# Nanobody substitutions against a LytTR family protein

The target was a LytTR family DNA-binding domain-containing protein from Flavihumibacter fluvii.

Target sequence, possibly a single domain: MKNNYLLFEAKGLMQRVAIDSILFARSKRNYCSVHTGHGIHHLRCSLQNLIAYPNLDGMVQIHRSFAVNIHQVTGLRRNEVLIHQVRLPLARNIFKKVHEVFLDSP

Starting nanobody, numbered sequentially rather than by an antibody scheme: QVQLQESGGGLVQAGGSLRLSCAASGSISDIWGAGWYRQAPGKQRELVAVIVDGLISYADSVKGRFTISRDNAKNTVYLQMDSLRPEDTAVYYCNADFFDDGDPDYWGQGTQVTVSS

Modelled complex:
Amino acid sequence: MKNNYLLFEAKGLMQRVAIDSILFARSKRNYCSVHTGHGIHHLRCSLQNLIAYPNLDGMVQIHRSFAVNIHQVTGLRRNEVLIHQVRLPLARNIFKKVHEVFLDSP
Amino acid sequence: QVQLQESGGGLVQAGGSLRLSCAASGSISDIWGAGWYRQAPGKQRELVAVIVDGLISYADSVKGRFTISRDNAKNTVYLQMDSLRPEDTAVYYCNADFFDDGDPDYWGQGTQVTVSS
Repeated sequence: MKNNYLLFEAKGLMQRVAIDSILFARSKRNYCSVHTGHGIHHLRCSLQNLIAYPNLDGMVQIHRSFAVNIHQVTGLRRNEVLIHQVRLPLARNIFKKVHEVFLDSP
Repeated sequence: QVQLQESGGGLVQAGGSLRLSCAASGSISDIWGAGWYRQAPGKQRELVAVIVDGLISYADSVKGRFTISRDNAKNTVYLQMDSLRPEDTAVYYCNADFFDDGDPDYWGQGTQVTVSS
């Protein structure tokens, strides 16, 4: 079975983040802000590295500054992704890819 | 460095109200997003309310009773809690995401809310 959490170190503090609690991540200069059902975690990583983490299935980049957990998405429009009532911008050039991932259950 | 400080908790009778405050201090940009979380003894910390770039969402258990708001001029986030129930008893924590680079995760002591029957 896969490990159901990620371990991160920031400024010498080791932190545990439950994978199934992750809602979305926002990229900043030196950090990603990982928004979860249990808190907001600031991790020193790029979105690309976060998405590539071996145990983190379902994270999809939707914008240059945002990645979402597709399993937590409750709605999709051409220009935005909904996680419950939170709206995040969706880049036009990746709508089709995100739409396919969102619908891909068959 | 950025520090978050919760306040406004206390002991209150069921049906009563409390207003929690979360003040951010230090060298910071404006708040982009913030959340209130609560942890009852023996339970995992759970999301209560979140404000992200002006959009608001609540946990089902508090919807209609709790109101989150933000004052960026004061870098402060509030949680107005009305119609309190014994099951709202918990330590309440805030956390925030700023427009610029953020500090590592920081959890203060929280503020205790106790609701008696």

All structures and binding outcomes here were computed, and none was measured.

## Leu55→Ile and Asp101→Asn

The mutant carrying Leu55→Ile and Asp101→Asn was predicted to bind less well than the starting design, which remained the incumbent. In CDR2, Leu55 had rested against the target's Arg87. In CDR3, Asp101 had lain along the target's Arg29–Tyr31 loop, hydrogen-bonding to its backbone and to Asn30. The mutant could not be placed reliably, and neither the altered branching nor the lost charge could be blamed individually.

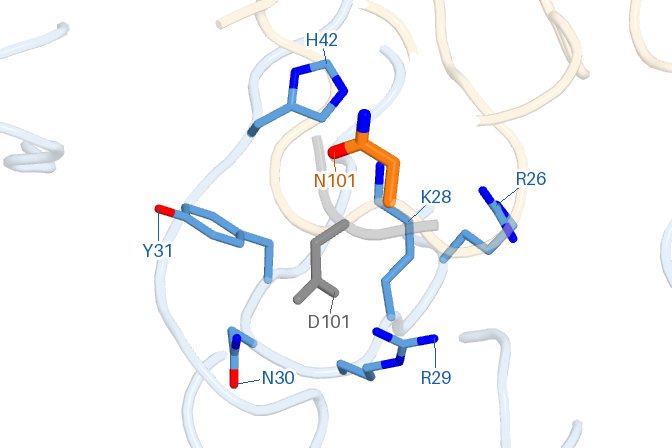
Asp101→Asn is overlaid on the earlier pose near target Arg29, Asn30 and Tyr31, with the old side chain gray, the new one orange and target residues blue. Dashes in these pictures mark polar contacts in a single prediction; only those that persist from model to model count as bonds in the text.

## Phe98→His

Built from the incumbent, the Phe98→His mutant was the weaker predicted binder and was dropped. Phe98, in CDR3, had hydrogen-bonded to the target's Arg26 and Lys28 through its backbone. Histidine has the same backbone, so those contacts did not explain why the mutant's pose became uncertain.

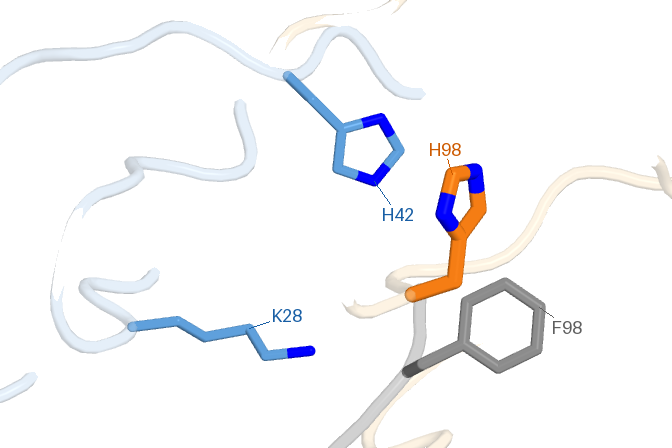
Phe98→His is shown with target Lys28 and His42.

## Trp32→Phe

Taken on its own, Trp32→Phe appeared to disfavor binding in the model and was not kept. This CDR1 tryptophan had covered the target's Phe24, Arg26, His35 and Phe66. No dependable pose emerged with phenylalanine, whose smaller ring may have covered too little of that largely aromatic patch.

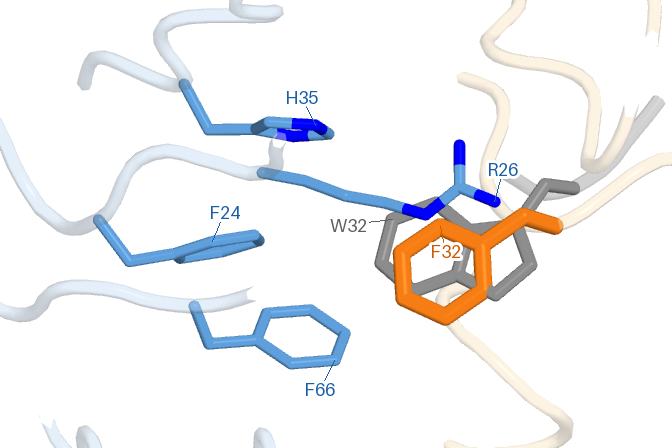
Trp32→Phe is shown with target Phe24, Arg26, His35 and Phe66.

## Asp103→Tyr

The computed effect of Asp103→Tyr was favorable for binding, and this mutant became the incumbent. The CDR3 aspartate had formed a salt bridge with the target's Lys11, whereas tyrosine lay against the target's Tyr31 and His42. Contact between these rings apparently outweighed both the lost ion pair and the loss of binder Asp101's packing against Tyr31.

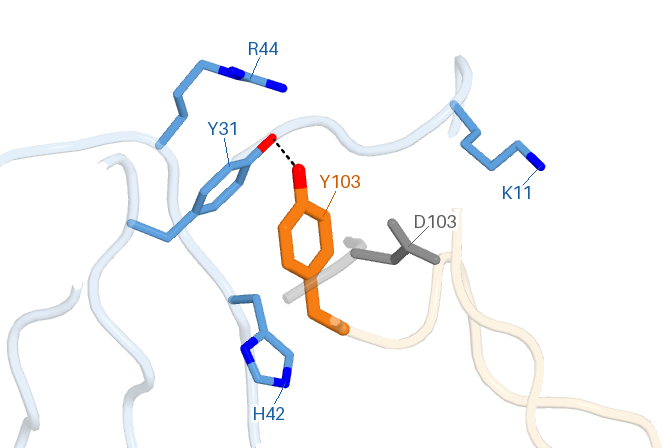
Asp103→Tyr is shown with target Lys11, Tyr31, His42 and Arg44.

## Asp101→His

The Asp101→His form performed worse than the incumbent in the binding prediction and was set aside. Asp101 had hydrogen-bonded to the target's Asn30 and to the backbone of Arg29 and Asn30, while the mutant had no trustworthy pose. A compact carboxylate accepts hydrogen bonds well and probably suited this loop better than a bulkier, mostly neutral ring.

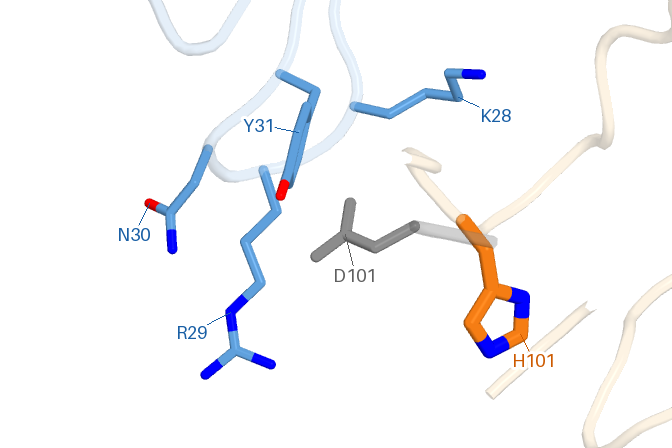
Asp101→His is shown with target Lys28, Arg29, Asn30 and Tyr31.

## Asp97→Asn

Asp97→Asn appeared to impair predicted binding severely, so the incumbent stood. From CDR3, Asp97 had made salt bridges to the target's Arg26 and Lys28 and hydrogen bonds to its Ser33 and His35. Asparagine is nearly the same shape but neutral, so the failure to find a convincing pose suggested that charge mattered here.

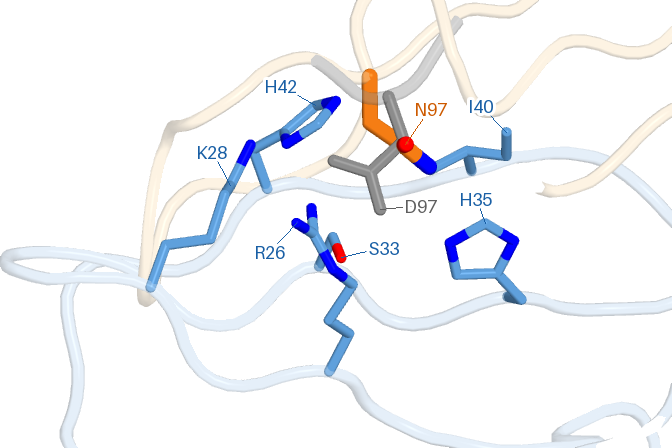
Asp97→Asn is overlaid on the earlier pose near target Arg26, Lys28, Ser33 and His35.

## Leu55→Gln

In predicted binding, the Leu55→Gln mutant was greatly improved, and it became the incumbent. Leucine had touched only the target's Arg87. Glutamine reached Val86 as well and hydrogen-bonded to both the backbone and side chain of Arg87. Its amide probably supplied polar partners that leucine, or the isoleucine tried earlier, could not. Elsewhere, binder Asp101 regained its packing against target Tyr31, while binder Pro104 lost contact with target His42.

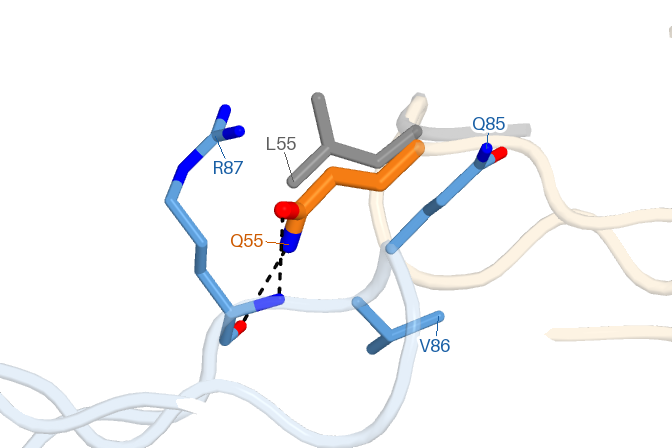
Leu55→Gln is shown with target Gln85, Val86 and Arg87.

## Asp97→Thr

The Asp97→Thr mutant was a far weaker predicted binder than the incumbent and was discarded. No reliable pose replaced the aspartate's network with the target's Arg26, Lys28, Ser33 and His35. Like asparagine, threonine can hydrogen-bond but cannot form salt bridges, which again pointed to a need for negative charge.

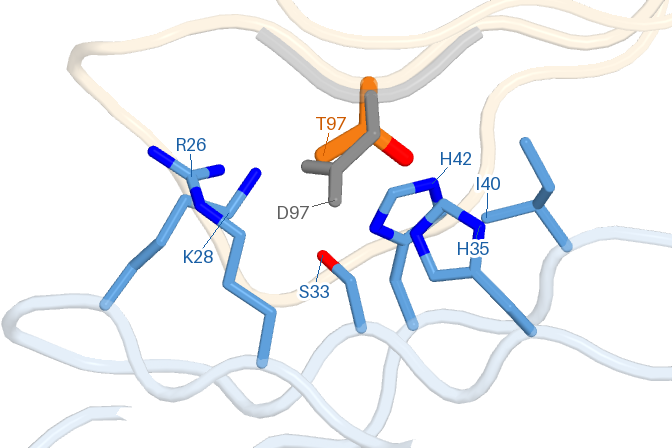
Asp97→Thr is overlaid on the earlier pose near target Arg26, Lys28, Ser33 and His35.

## Val52→Ile and Asn95→Ser

Taken together, Val52→Ile and Asn95→Ser appeared to favor binding in the model, and both were carried forward. In CDR2, valine had touched the target's Val86, and the larger isoleucine also reached Phe24. At the base of CDR3, asparagine had leaned on the target's Ile40. Serine kept that contact, added Gly39 and hydrogen-bonded to the Ile40 backbone. Either the added hydrophobic contact or the small hydroxyl's fit against the strand could have helped, since neither substitution was tried alone.

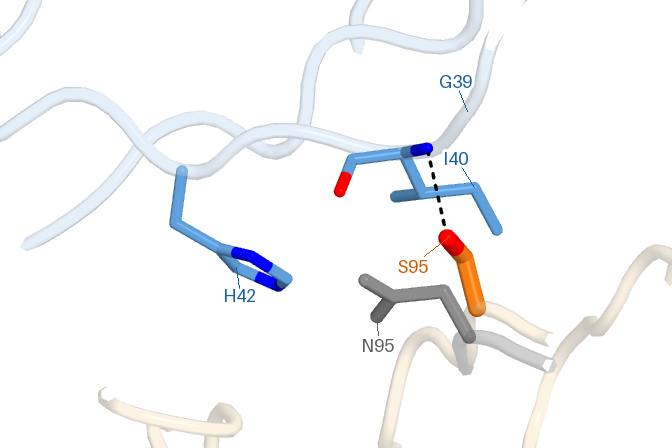
Asn95→Ser is shown with target Gly39, Ile40 and His42.

## Ala96→Asp

The computed effect of Ala96→Asp was strongly unfavorable for binding, and it was not retained. This CDR3 alanine had only grazed the target's Ile40 and His42, yet the mutant could not be positioned with confidence. Such light contact explained little, although a charge beside hydrophobic Ile40 may have been costly.

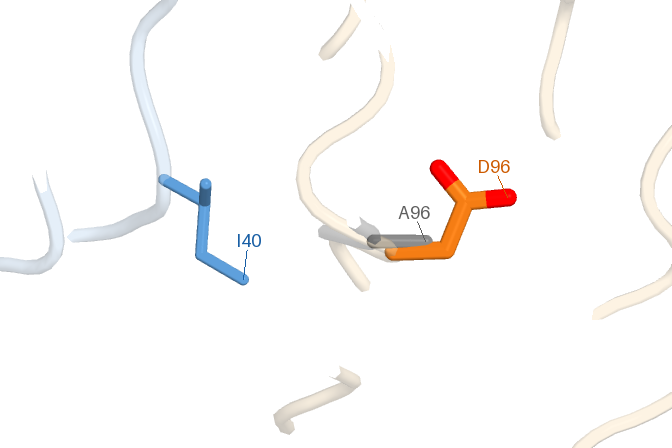
Ala96→Asp is overlaid on the earlier pose near target Ile40.

## Asp101→His and Asp105→Glu

The form combining Asp101→His and Asp105→Glu was predicted to bind far worse than the incumbent and was dropped. Asp101 had held the target's Arg29–Tyr31 loop, and Asp105, also in CDR3, had formed a salt bridge with the target's Lys11. The mutant's pose was unresolved. Histidine at 101 had already been unfavorable alone, so the effect of the longer acid at 105 remained unknown.

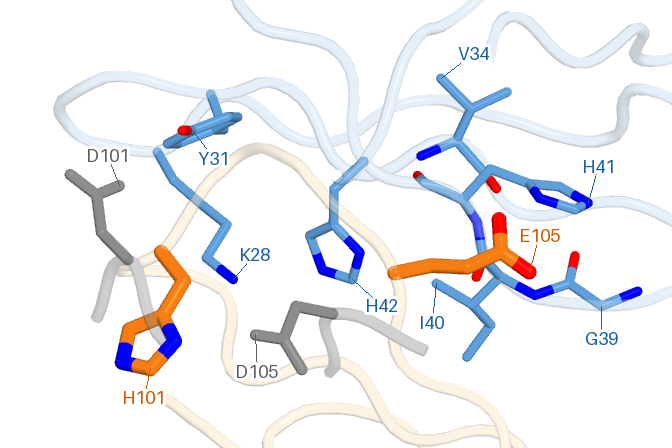
Asp101→His and Asp105→Glu are overlaid on the earlier pose, with target residues including Lys28, Tyr31 and His42.

## Trp32→Asn and Ser95→Asn

Trp32→Asn with Ser95→Asn appeared to weaken modelled binding sharply, and neither was kept. The pair removed the ring covering the target's Phe24, Arg26, His35 and Phe66, along with the hydroxyl bonded to its Ile40 backbone, and no credible pose remained. Earlier incumbents had tolerated Asn95, making the lost tryptophan the likelier cause, though this mutant could not separate the two.

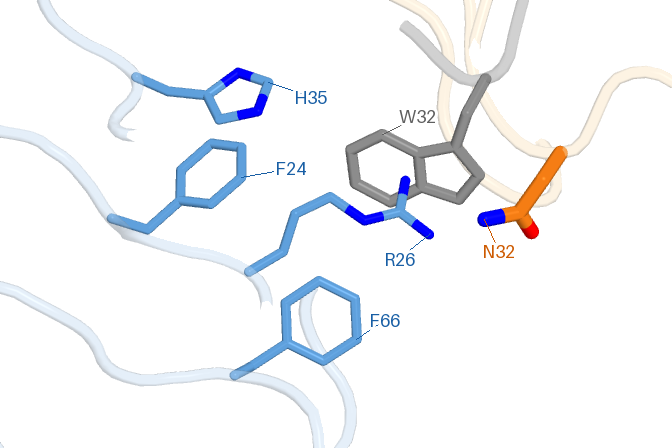
Trp32→Asn is shown with target Phe24, Arg26, His35 and Phe66.

## Gly33→Gln

In predicted binding, the Gly33→Gln mutant was badly impaired, leaving the incumbent in place. This CDR1 glycine had just brushed the target's Ile40, and the mutant's placement was uncertain. The contacts offered no clear explanation, but a long side chain may have crowded the interface or reshaped the loop bearing binder Trp32.

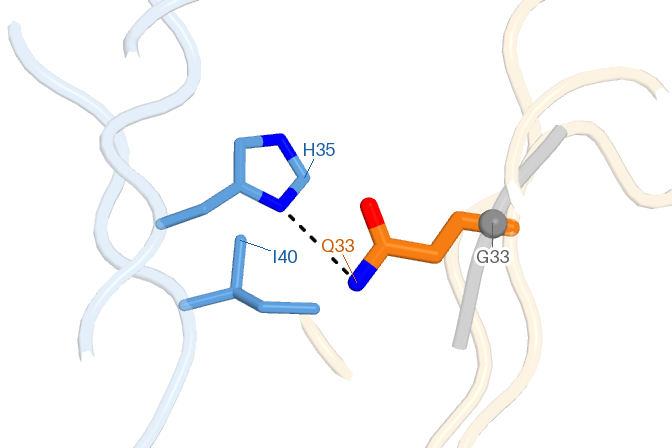
Gly33→Gln is shown with target His35 and Ile40.

## Trp32→Ala

The Trp32→Ala mutant was by far the weaker predicted binder and did not replace the incumbent. It yielded no reliable pose. A methyl group presumably could not span the target's Phe24, Arg26, His35 and Phe66 as the indole had, consistent with the milder setback from phenylalanine.

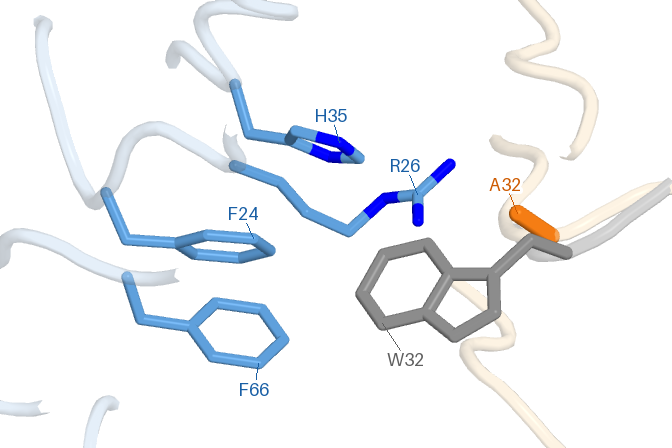
Trp32→Ala is overlaid on the earlier pose near target Phe24, Arg26, His35 and Phe66.

## Tyr103→Trp

On its own, Tyr103→Trp appeared to disfavor binding strongly in the model and was rejected. Tyrosine had nestled against the target's Tyr31 and His42, hydrogen-bonding to Tyr31. The mutant adopted a different pose, with tryptophan against the target's Phe66 and Pro89. The original site apparently suited tyrosine's size and hydroxyl, so its advantage over aspartate did not extend to a larger ring.

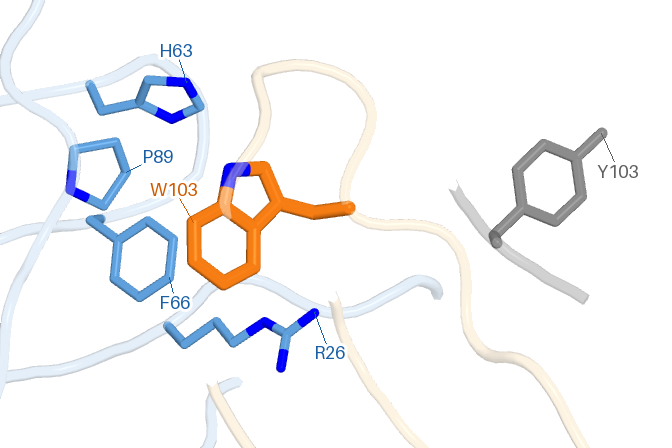
Tyr103→Trp is shown with the old binder laid onto the new pose, near target Phe66 and Pro89.

## Trp32→Asp

The computed effect of Trp32→Asp was highly unfavorable for binding, and the incumbent was retained. Tryptophan's contacts with the target's Phe24, Arg26, His35 and Phe66 gave way to an uncertain pose. Aspartate might in principle have paired with Arg26, but every replacement tried here suggested that broad ring contact mattered more.

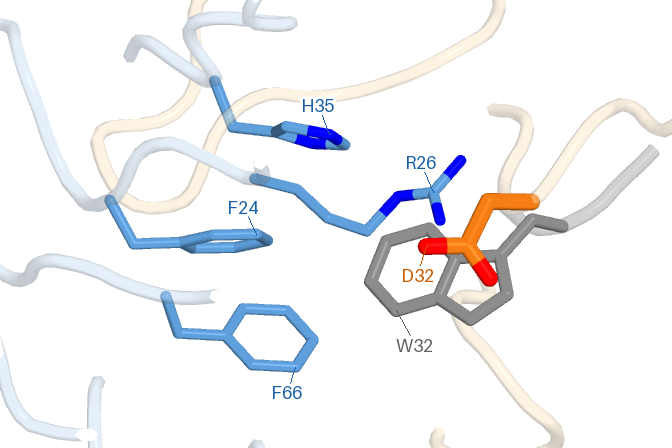
Trp32→Asp is overlaid on the earlier pose near target Phe24, Arg26, His35 and Phe66.

## The final design

The best design combined Val52→Ile, Leu55→Gln, Asn95→Ser and Asp103→Tyr. It was predicted to bind far better than the starting nanobody, and its interface was modelled with confidence.

Final sequence: QVQLQESGGGLVQAGGSLRLSCAASGSISDIWGAGWYRQAPGKQRELVAVIIDGQISYADSVKGRFTISRDNAKNTVYLQMDSLRPEDTAVYYCSADFFDDGYPDYWGQGTQVTVSS

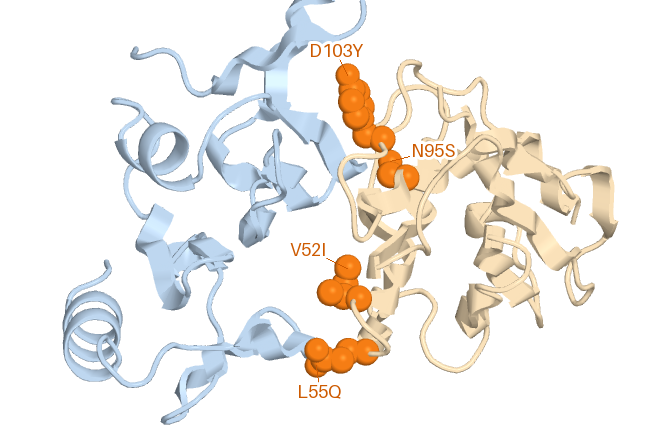
The final complex is shown with the target pale blue, the binder pale orange and the side chains that differ from the start as orange spheres.

## What this target wants from a binder

The predictions favored two anchors from the starting design. One was tryptophan at binder position 32, spanning the target's Phe24, Arg26, His35 and Phe66. The other was aspartate at 97, paired with the target's Arg26 and Lys28. Around them, they favored aspartate at 101 against the target's Arg29–Tyr31 loop, tyrosine at 103 against its Tyr31 and His42, and glutamine at 55 hydrogen-bonding to its Arg87. Hydrophobic Ile52 and small, polar Ser95 were supported only as a pair.

The final model also used binder Asp105 against target Lys11, and framework residues Tyr37, Arg45 and Leu47 along target Gly37–Gly39, though none was tested alone.

The predictions argued against shrinking binder Trp32, neutralizing Asp97, placing histidine at 98 or 101, or enlarging Tyr103 to tryptophan. They also disfavored glutamine at 33 and aspartate at 96, where light contact with the target did not mean freedom to substitute.